Scientist: The target is a ToxN/AbiQ family toxin from a Phascolarctobacterium type III toxin-antitoxin system: MLTGHFYYVRDEYFRDFQDEKLMSNKEISQGQAHDRPCFYAFEDKKTGLFWLIPISSQVEKYEAIYDKKVAKYKRCDTLVFAEVLGYKKVFLLQNMCPISQQYIKNEYCNKAGEAVKVKFSVEKEIIKKAKRILAMHRKGIGLIFPDVIHLEKLLLQIKENV

The starting nanobody, numbered sequentially, is: QVQLVESGGGLVQAGGSLRLSCAASRRLSSETSMAWFRQAPGKEREFVAKILWSSGITTYGDSVKGRFTISRDKGKNTVYLQMDSLKPEDTAVYYCAAILYTRTSGYRKQTYYWGQGTQVTVSS

Colleague: All structures and effects here come from computation, not experiment.

Scientist: Might the nanobody's S55N variant be expected to bind the target more poorly?

Colleague: Yes, poorer binding is expected. S55, in CDR2, rests against target Q101 with a backbone hydrogen bond. The asparagine variant cannot be placed reliably, so the cause is unclear.

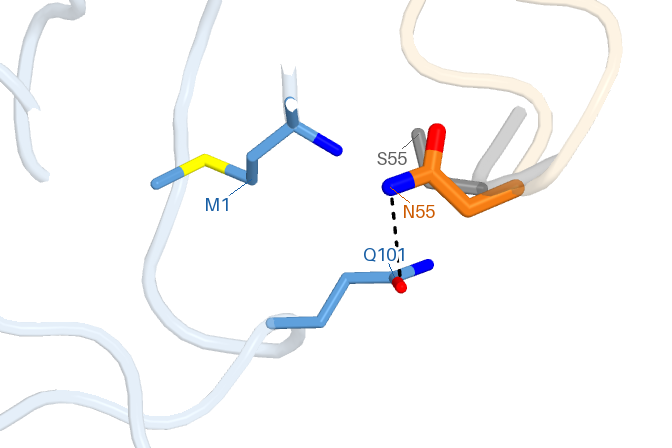
S55N beside target M1 and Q101, with the old side chain gray, the new orange and the target's residues blue. Only one of the repeated predictions is pictured each time, with dashes for its possible hydrogen bonds; the discussion ignores those that don't recur across predictions.

Scientist: How should L52W rank against the template, our best design so far?

Colleague: Below it, by prediction. This CDR2 leucine nestles against target M1 and L2. The variant's position is uncertain, but tryptophan may be too bulky there.

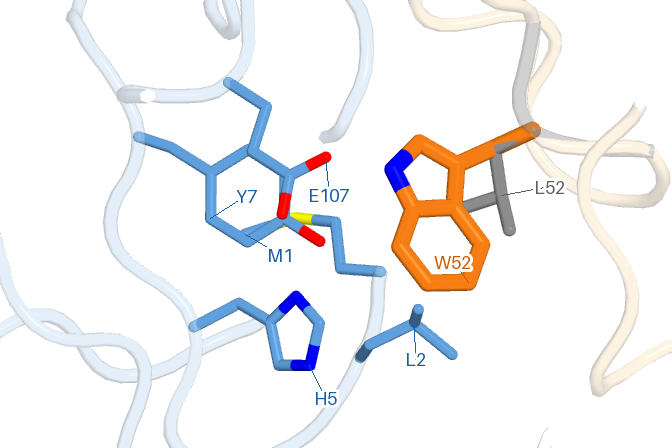
L52W, overlaid on the earlier pose, near target M1, L2, H5, Y7 and E107.

Scientist: Can you tell me how binding shifts, if at all, with R103K?

Colleague: It isn't predicted to shift. Both long, positive side chains lean from CDR3 onto the target's helical F120, so arginine's particular tip seems dispensable. The template keeps R103.

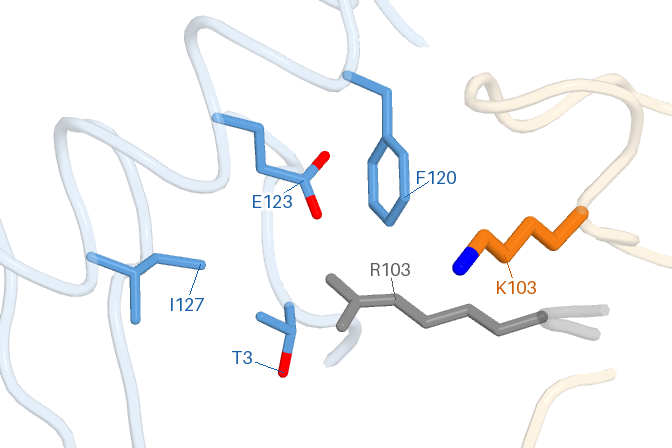
R103K near target T3, F120, E123 and I127.

Scientist: Might S33M bind more poorly?

Colleague: Yes, it is expected to. S33, in CDR1, only grazes target L2. Methionine may need more room than is available, though no dependable complex emerges to show it.

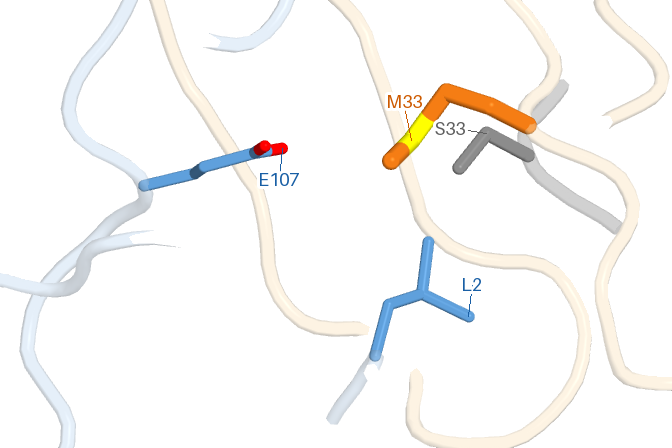
S33M near target L2 and E107.

Scientist: How should a design with S54A, S55V, T59S and Y101W rank?

Colleague: Below the template in predicted binding. In the template, S54 brushes target M1, S55 meets Q101, T59 hydrogen-bonds to the backbone of target E107, and CDR3's Y101 lies against H5. The new arrangement is uncertain, and no single replacement can be blamed.

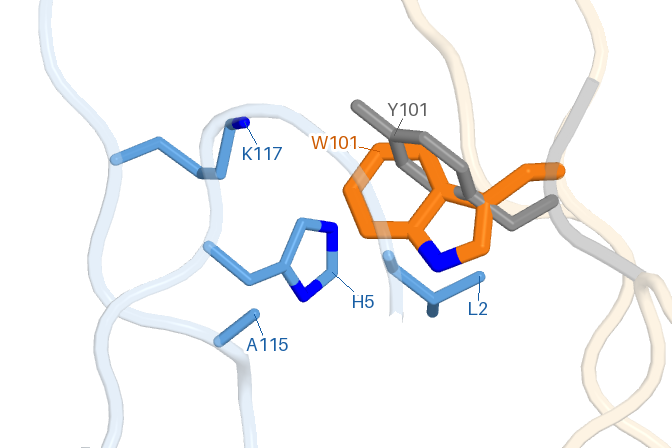
Y101W, overlaid on the earlier pose, near target L2, H5, A115 and K117.

Scientist: How does binding shift, if at all, with L52F and Y107R?

Colleague: Downward, the prediction says, with no reliable placement. The nanobody's Y107, in CDR3, only skims target F120, whereas L52 fits against M1 and L2. A ring at 52 may crowd that spot, as I suspect tryptophan does, but the replacements aren't separated.

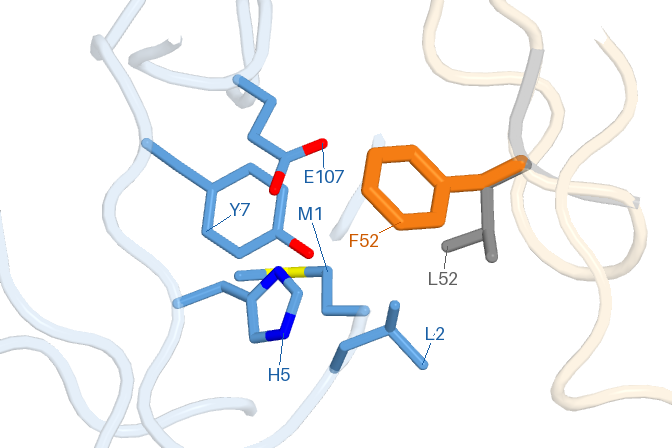
L52F, overlaid on the earlier pose, near target M1, L2, H5, Y7 and E107.

Scientist: Might S55E, I57R, R103K and R108G together bind more poorly?

Colleague: Yes, that is expected, and the binding geometry is unresolved. Arginine puts a charge where I57 meets target M1, Y7 and I104. Glycine removes the CDR3 side chain that salt-bridges target E123 and touches K117 and F120. Either could hurt; R103K alone is neutral, and S55E's share is unknown.

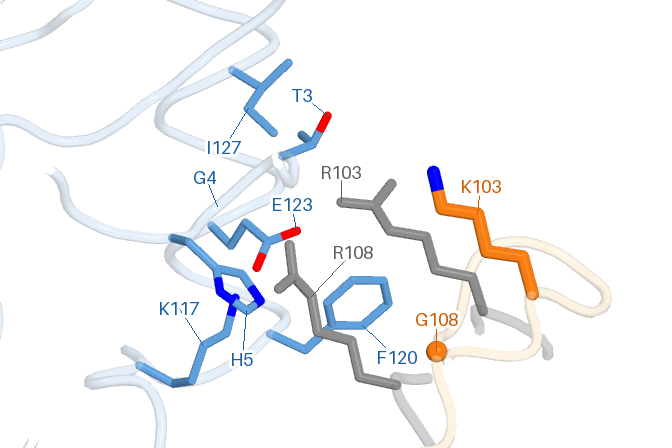
R108G and R103K, overlaid on the earlier pose, near target T3, G4, H5, K117, F120, E123 and I127.

Scientist: How should S54R, R103L, G106D and Q110E rank together?

Colleague: Far above the template in predicted binding, so this design replaces it. In CDR3, Q110 has no steady partner, but E110 forms a salt bridge with target K117, and R108 no longer sits close to that like charge. L103 keeps the F120 contact, D106 grazes F120 as glycine does, R54 brushes target E43 instead of M1, and L52 gains target Y7. Better charge matching around K117 is a plausible reason, though no replacement is isolated.

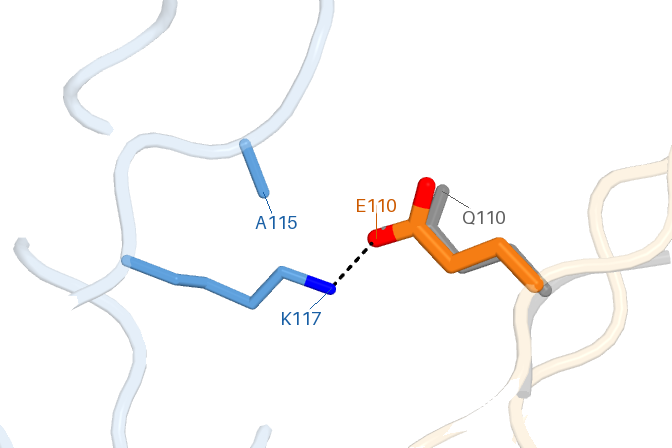
Q110E near target A115 and K117.

Scientist: How does binding shift, if at all, with L103Y?

Colleague: Sharply downward, by prediction, so L103 stays. Leucine offers target F120 a nonpolar surface. The larger, polar-tipped tyrosine leaves this design without a credible placement, and the contacts don't tell us why.

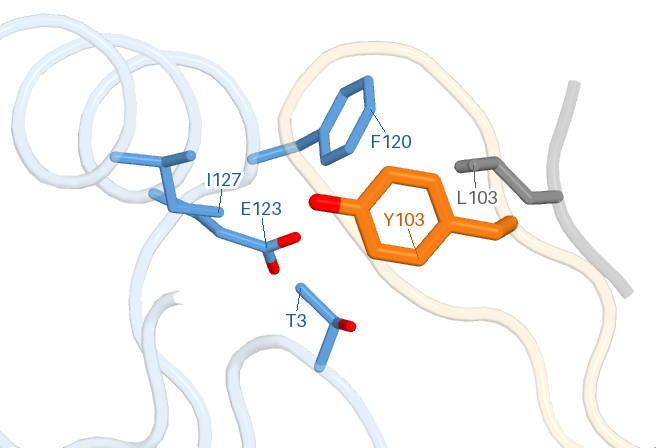
L103Y, overlaid on the earlier pose, near target T3, F120, E123 and I127.

Scientist: Might the nanobody's Y107E variant bind more poorly?

Colleague: No, it should bind better, and it becomes the template. Both side chains merely skim target F120, and L52 loses its Y7 contact, so the contacts don't explain the gain.

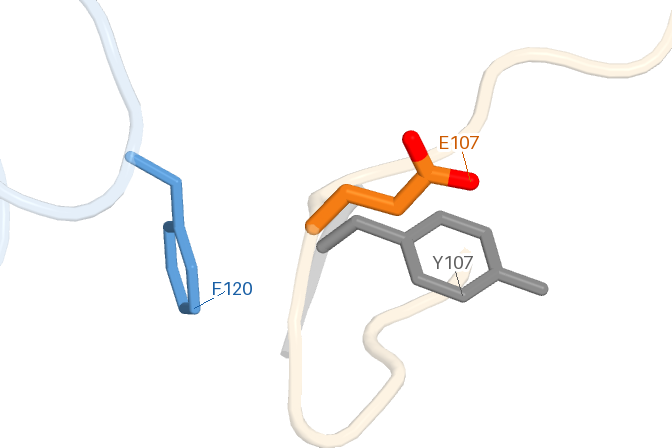
Y107E near target F120.

Scientist: How should K50N rank?

Colleague: Far below the template, by prediction. K50, in CDR2, salt-bridges the target's E107 and hydrogen-bonds to the backbone of G113. Asparagine is shorter and uncharged, so it probably cannot serve both partners, although the variant's placement is uncertain.

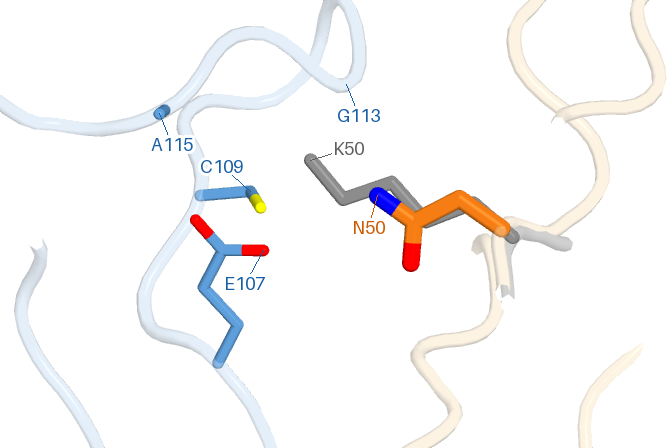
K50N near target E107, C109, G113 and A115.

Scientist: How does binding shift, if at all, with T58S and E107R in the nanobody?

Colleague: No real shift is predicted, and the template stays. Position 58, in CDR2, still brushes target K105 and N106, and 107 still skims F120. R54 gains a salt bridge with target E43, and I57 touches Y7, without net benefit. That argues against a strict need for negative charge at 107.

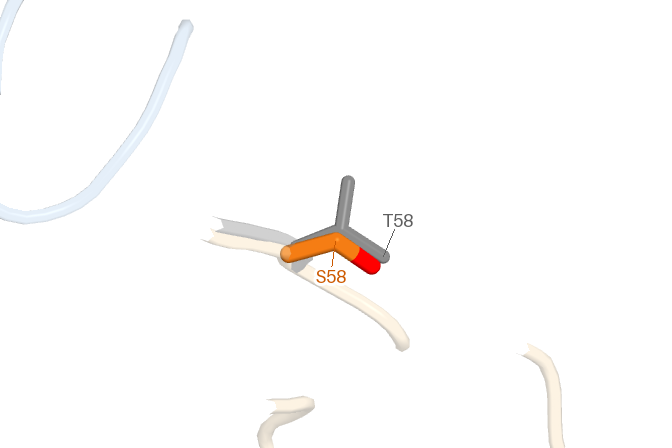
T58S, with no target residue close enough to draw.

Scientist: Might S55D with L103Y bind more poorly?

Colleague: No, it should bind better, and both are carried forward. D55 keeps serine's Q101 contacts and adds a hydrogen bond to target M1's backbone. Y103 trades leucine's F120 contact for hydrogen bonds to target H5 and K117, and lies against H5, while R108 leaves T3. Since L103Y alone fares much worse in an earlier template, its value seems to depend on context, perhaps D55 or the nanobody's E107.

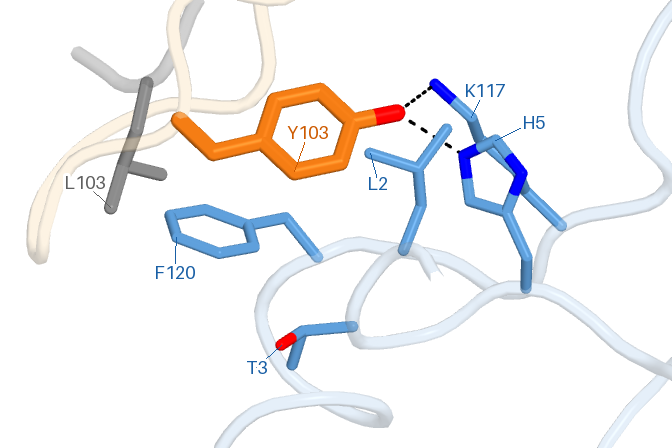
L103Y near target L2, T3, H5, K117 and F120.

Scientist: How should E31F, T104L, R108Y and E110A rank together?

Colleague: Far below the template in predicted binding. The salt bridges from R108 to target E123 and from E110 to K117 both disappear. Y108 hydrogen-bonds to target H5 and touches A115 and K117, while Y103 leaves H5 for F120. F31 in CDR1 and L104 in CDR3 lose their predecessors' faint contacts with L2 and F120. New contacts from T32 to L2 and I57 to M1 apparently cannot compensate, and I57 loses N106. I suspect the missing charge pairs, but cannot apportion the loss.

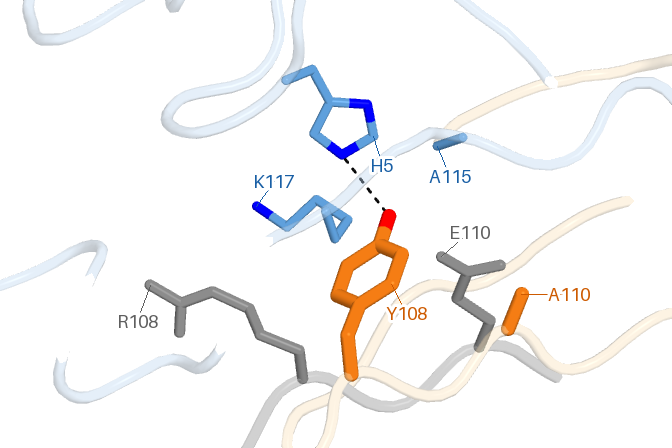
R108Y and E110A, with the old binder overlaid on the new pose, near target H5, A115 and K117.

Scientist: How does binding shift, if at all, with L52I?

Colleague: It is predicted to stay about level, and L52 is kept. Isoleucine rests against target Y7 instead of M1 and L2. A nonpolar side chain of leucine's size can apparently use either surface.

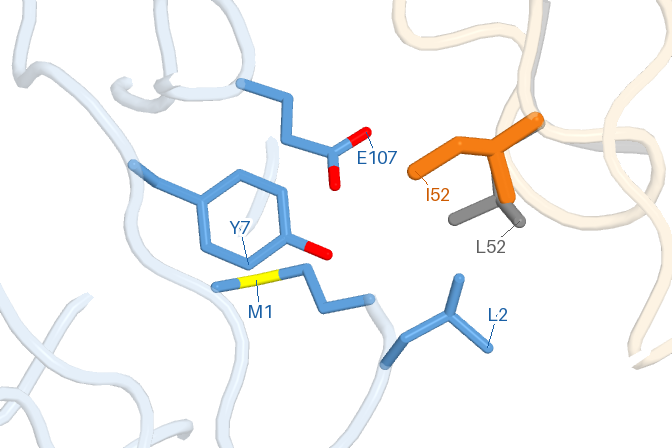
L52I near target M1, L2, Y7 and E107.

Scientist: Might D55E bind more poorly?

Colleague: No, it should bind better, and it becomes the template. Glutamate keeps the hydrogen bond to target M1's backbone and now lies against both M1 and Q101, though the backbone bond to Q101 goes. R54 gains a salt bridge with target E43, and I57 touches M1. The extra carbon may let the loop settle more snugly. E55 also appears in the poorer design with I57R and R108G, so it doesn't help enough in every setting.

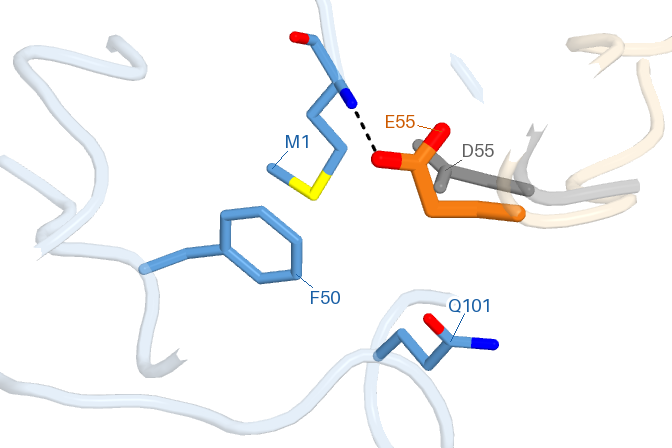
D55E near target M1, F50 and Q101.

Scientist: How should S33G, L52F, I57Y and D106E rank together?

Colleague: Far below the template, by prediction, with no trustworthy placement. S33 and D106 hardly reach the target, but L52 meets M1 and L2, and I57 meets M1, I104 and N106. Two rings may overfill that region, though the replacements aren't separated.

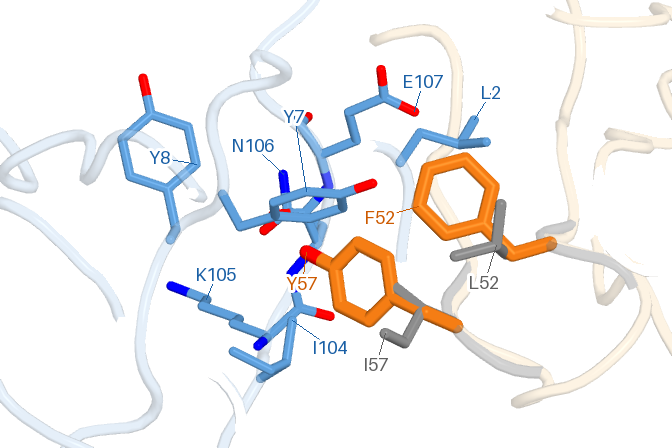
I57Y and L52F, overlaid on the earlier pose, near target L2, Y7, Y8, I104, K105, N106 and E107.

Scientist: How does binding shift, if at all, with R54Y and Y103S?

Colleague: Steeply downward, the prediction says. Y54 cannot keep arginine's salt bridge with target E43, and little S103 loses tyrosine's bonds to H5 and K117. Neither finds a steady partner, and the nanobody changes position, perhaps because two loops lose anchors at once.

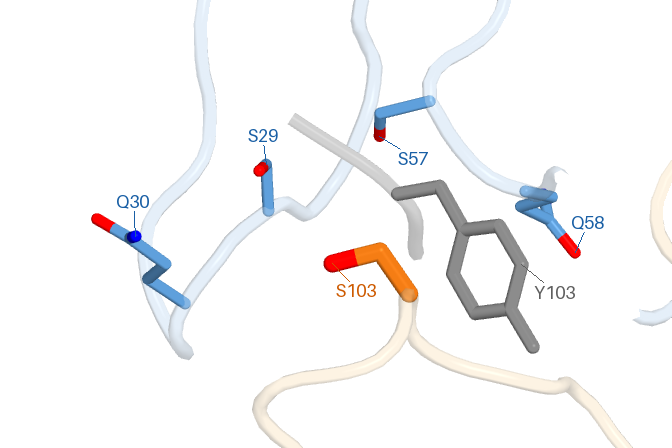
Y103S, with the old binder overlaid on the new pose, near target S29, Q30, S57 and Q58.

Scientist: Which design is best overall?

Colleague: The template carrying S54R, S55E, R103Y, G106D, Y107E and Q110E. It is predicted to bind far better than the start, with a confidently modelled interface: QVQLVESGGGLVQAGGSLRLSCAASRRLSSETSMAWFRQAPGKEREFVAKILWREGITTYGDSVKGRFTISRDKGKNTVYLQMDSLKPEDTAVYYCAAILYTYTSDERKETYYWGQGTQVTVSS

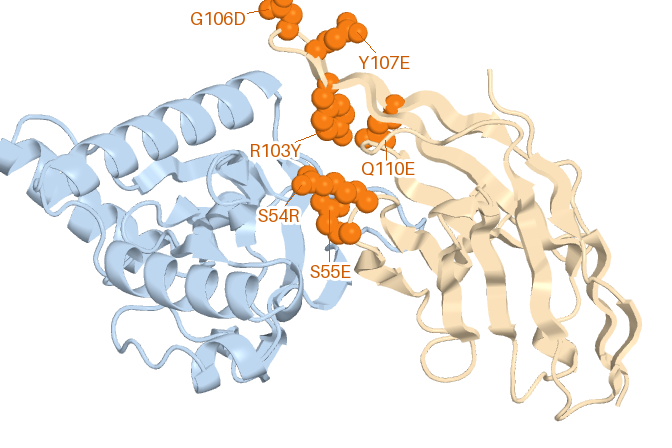
The final complex, with the target pale blue, the binder pale orange and side chains that differ from the start as orange spheres.

Scientist: What does this target want from a binder?

Colleague: The predictions favor matched charges: nanobody K50 with target E107, R54 with E43, R108 with E123, and E110 with K117. Of these, only K50's importance is shown by a lone replacement.

They also favor medium-sized aliphatic side chains at 52 and 57, around target M1, L2 and I104, and glutamate at 55, reaching M1's backbone. Tyrosines at 101 and 103 meet target H5, with Y103 also bonding to K117, though its benefit depends on the surrounding sequence. T59 bonds to target E107's backbone, and framework F47 covers A112 and G113.

They disfavor aromatic rings at 52, methionine at 33, asparagine at 50 or 55, and combinations that replace I57 with something bulky or strip away the salt bridges.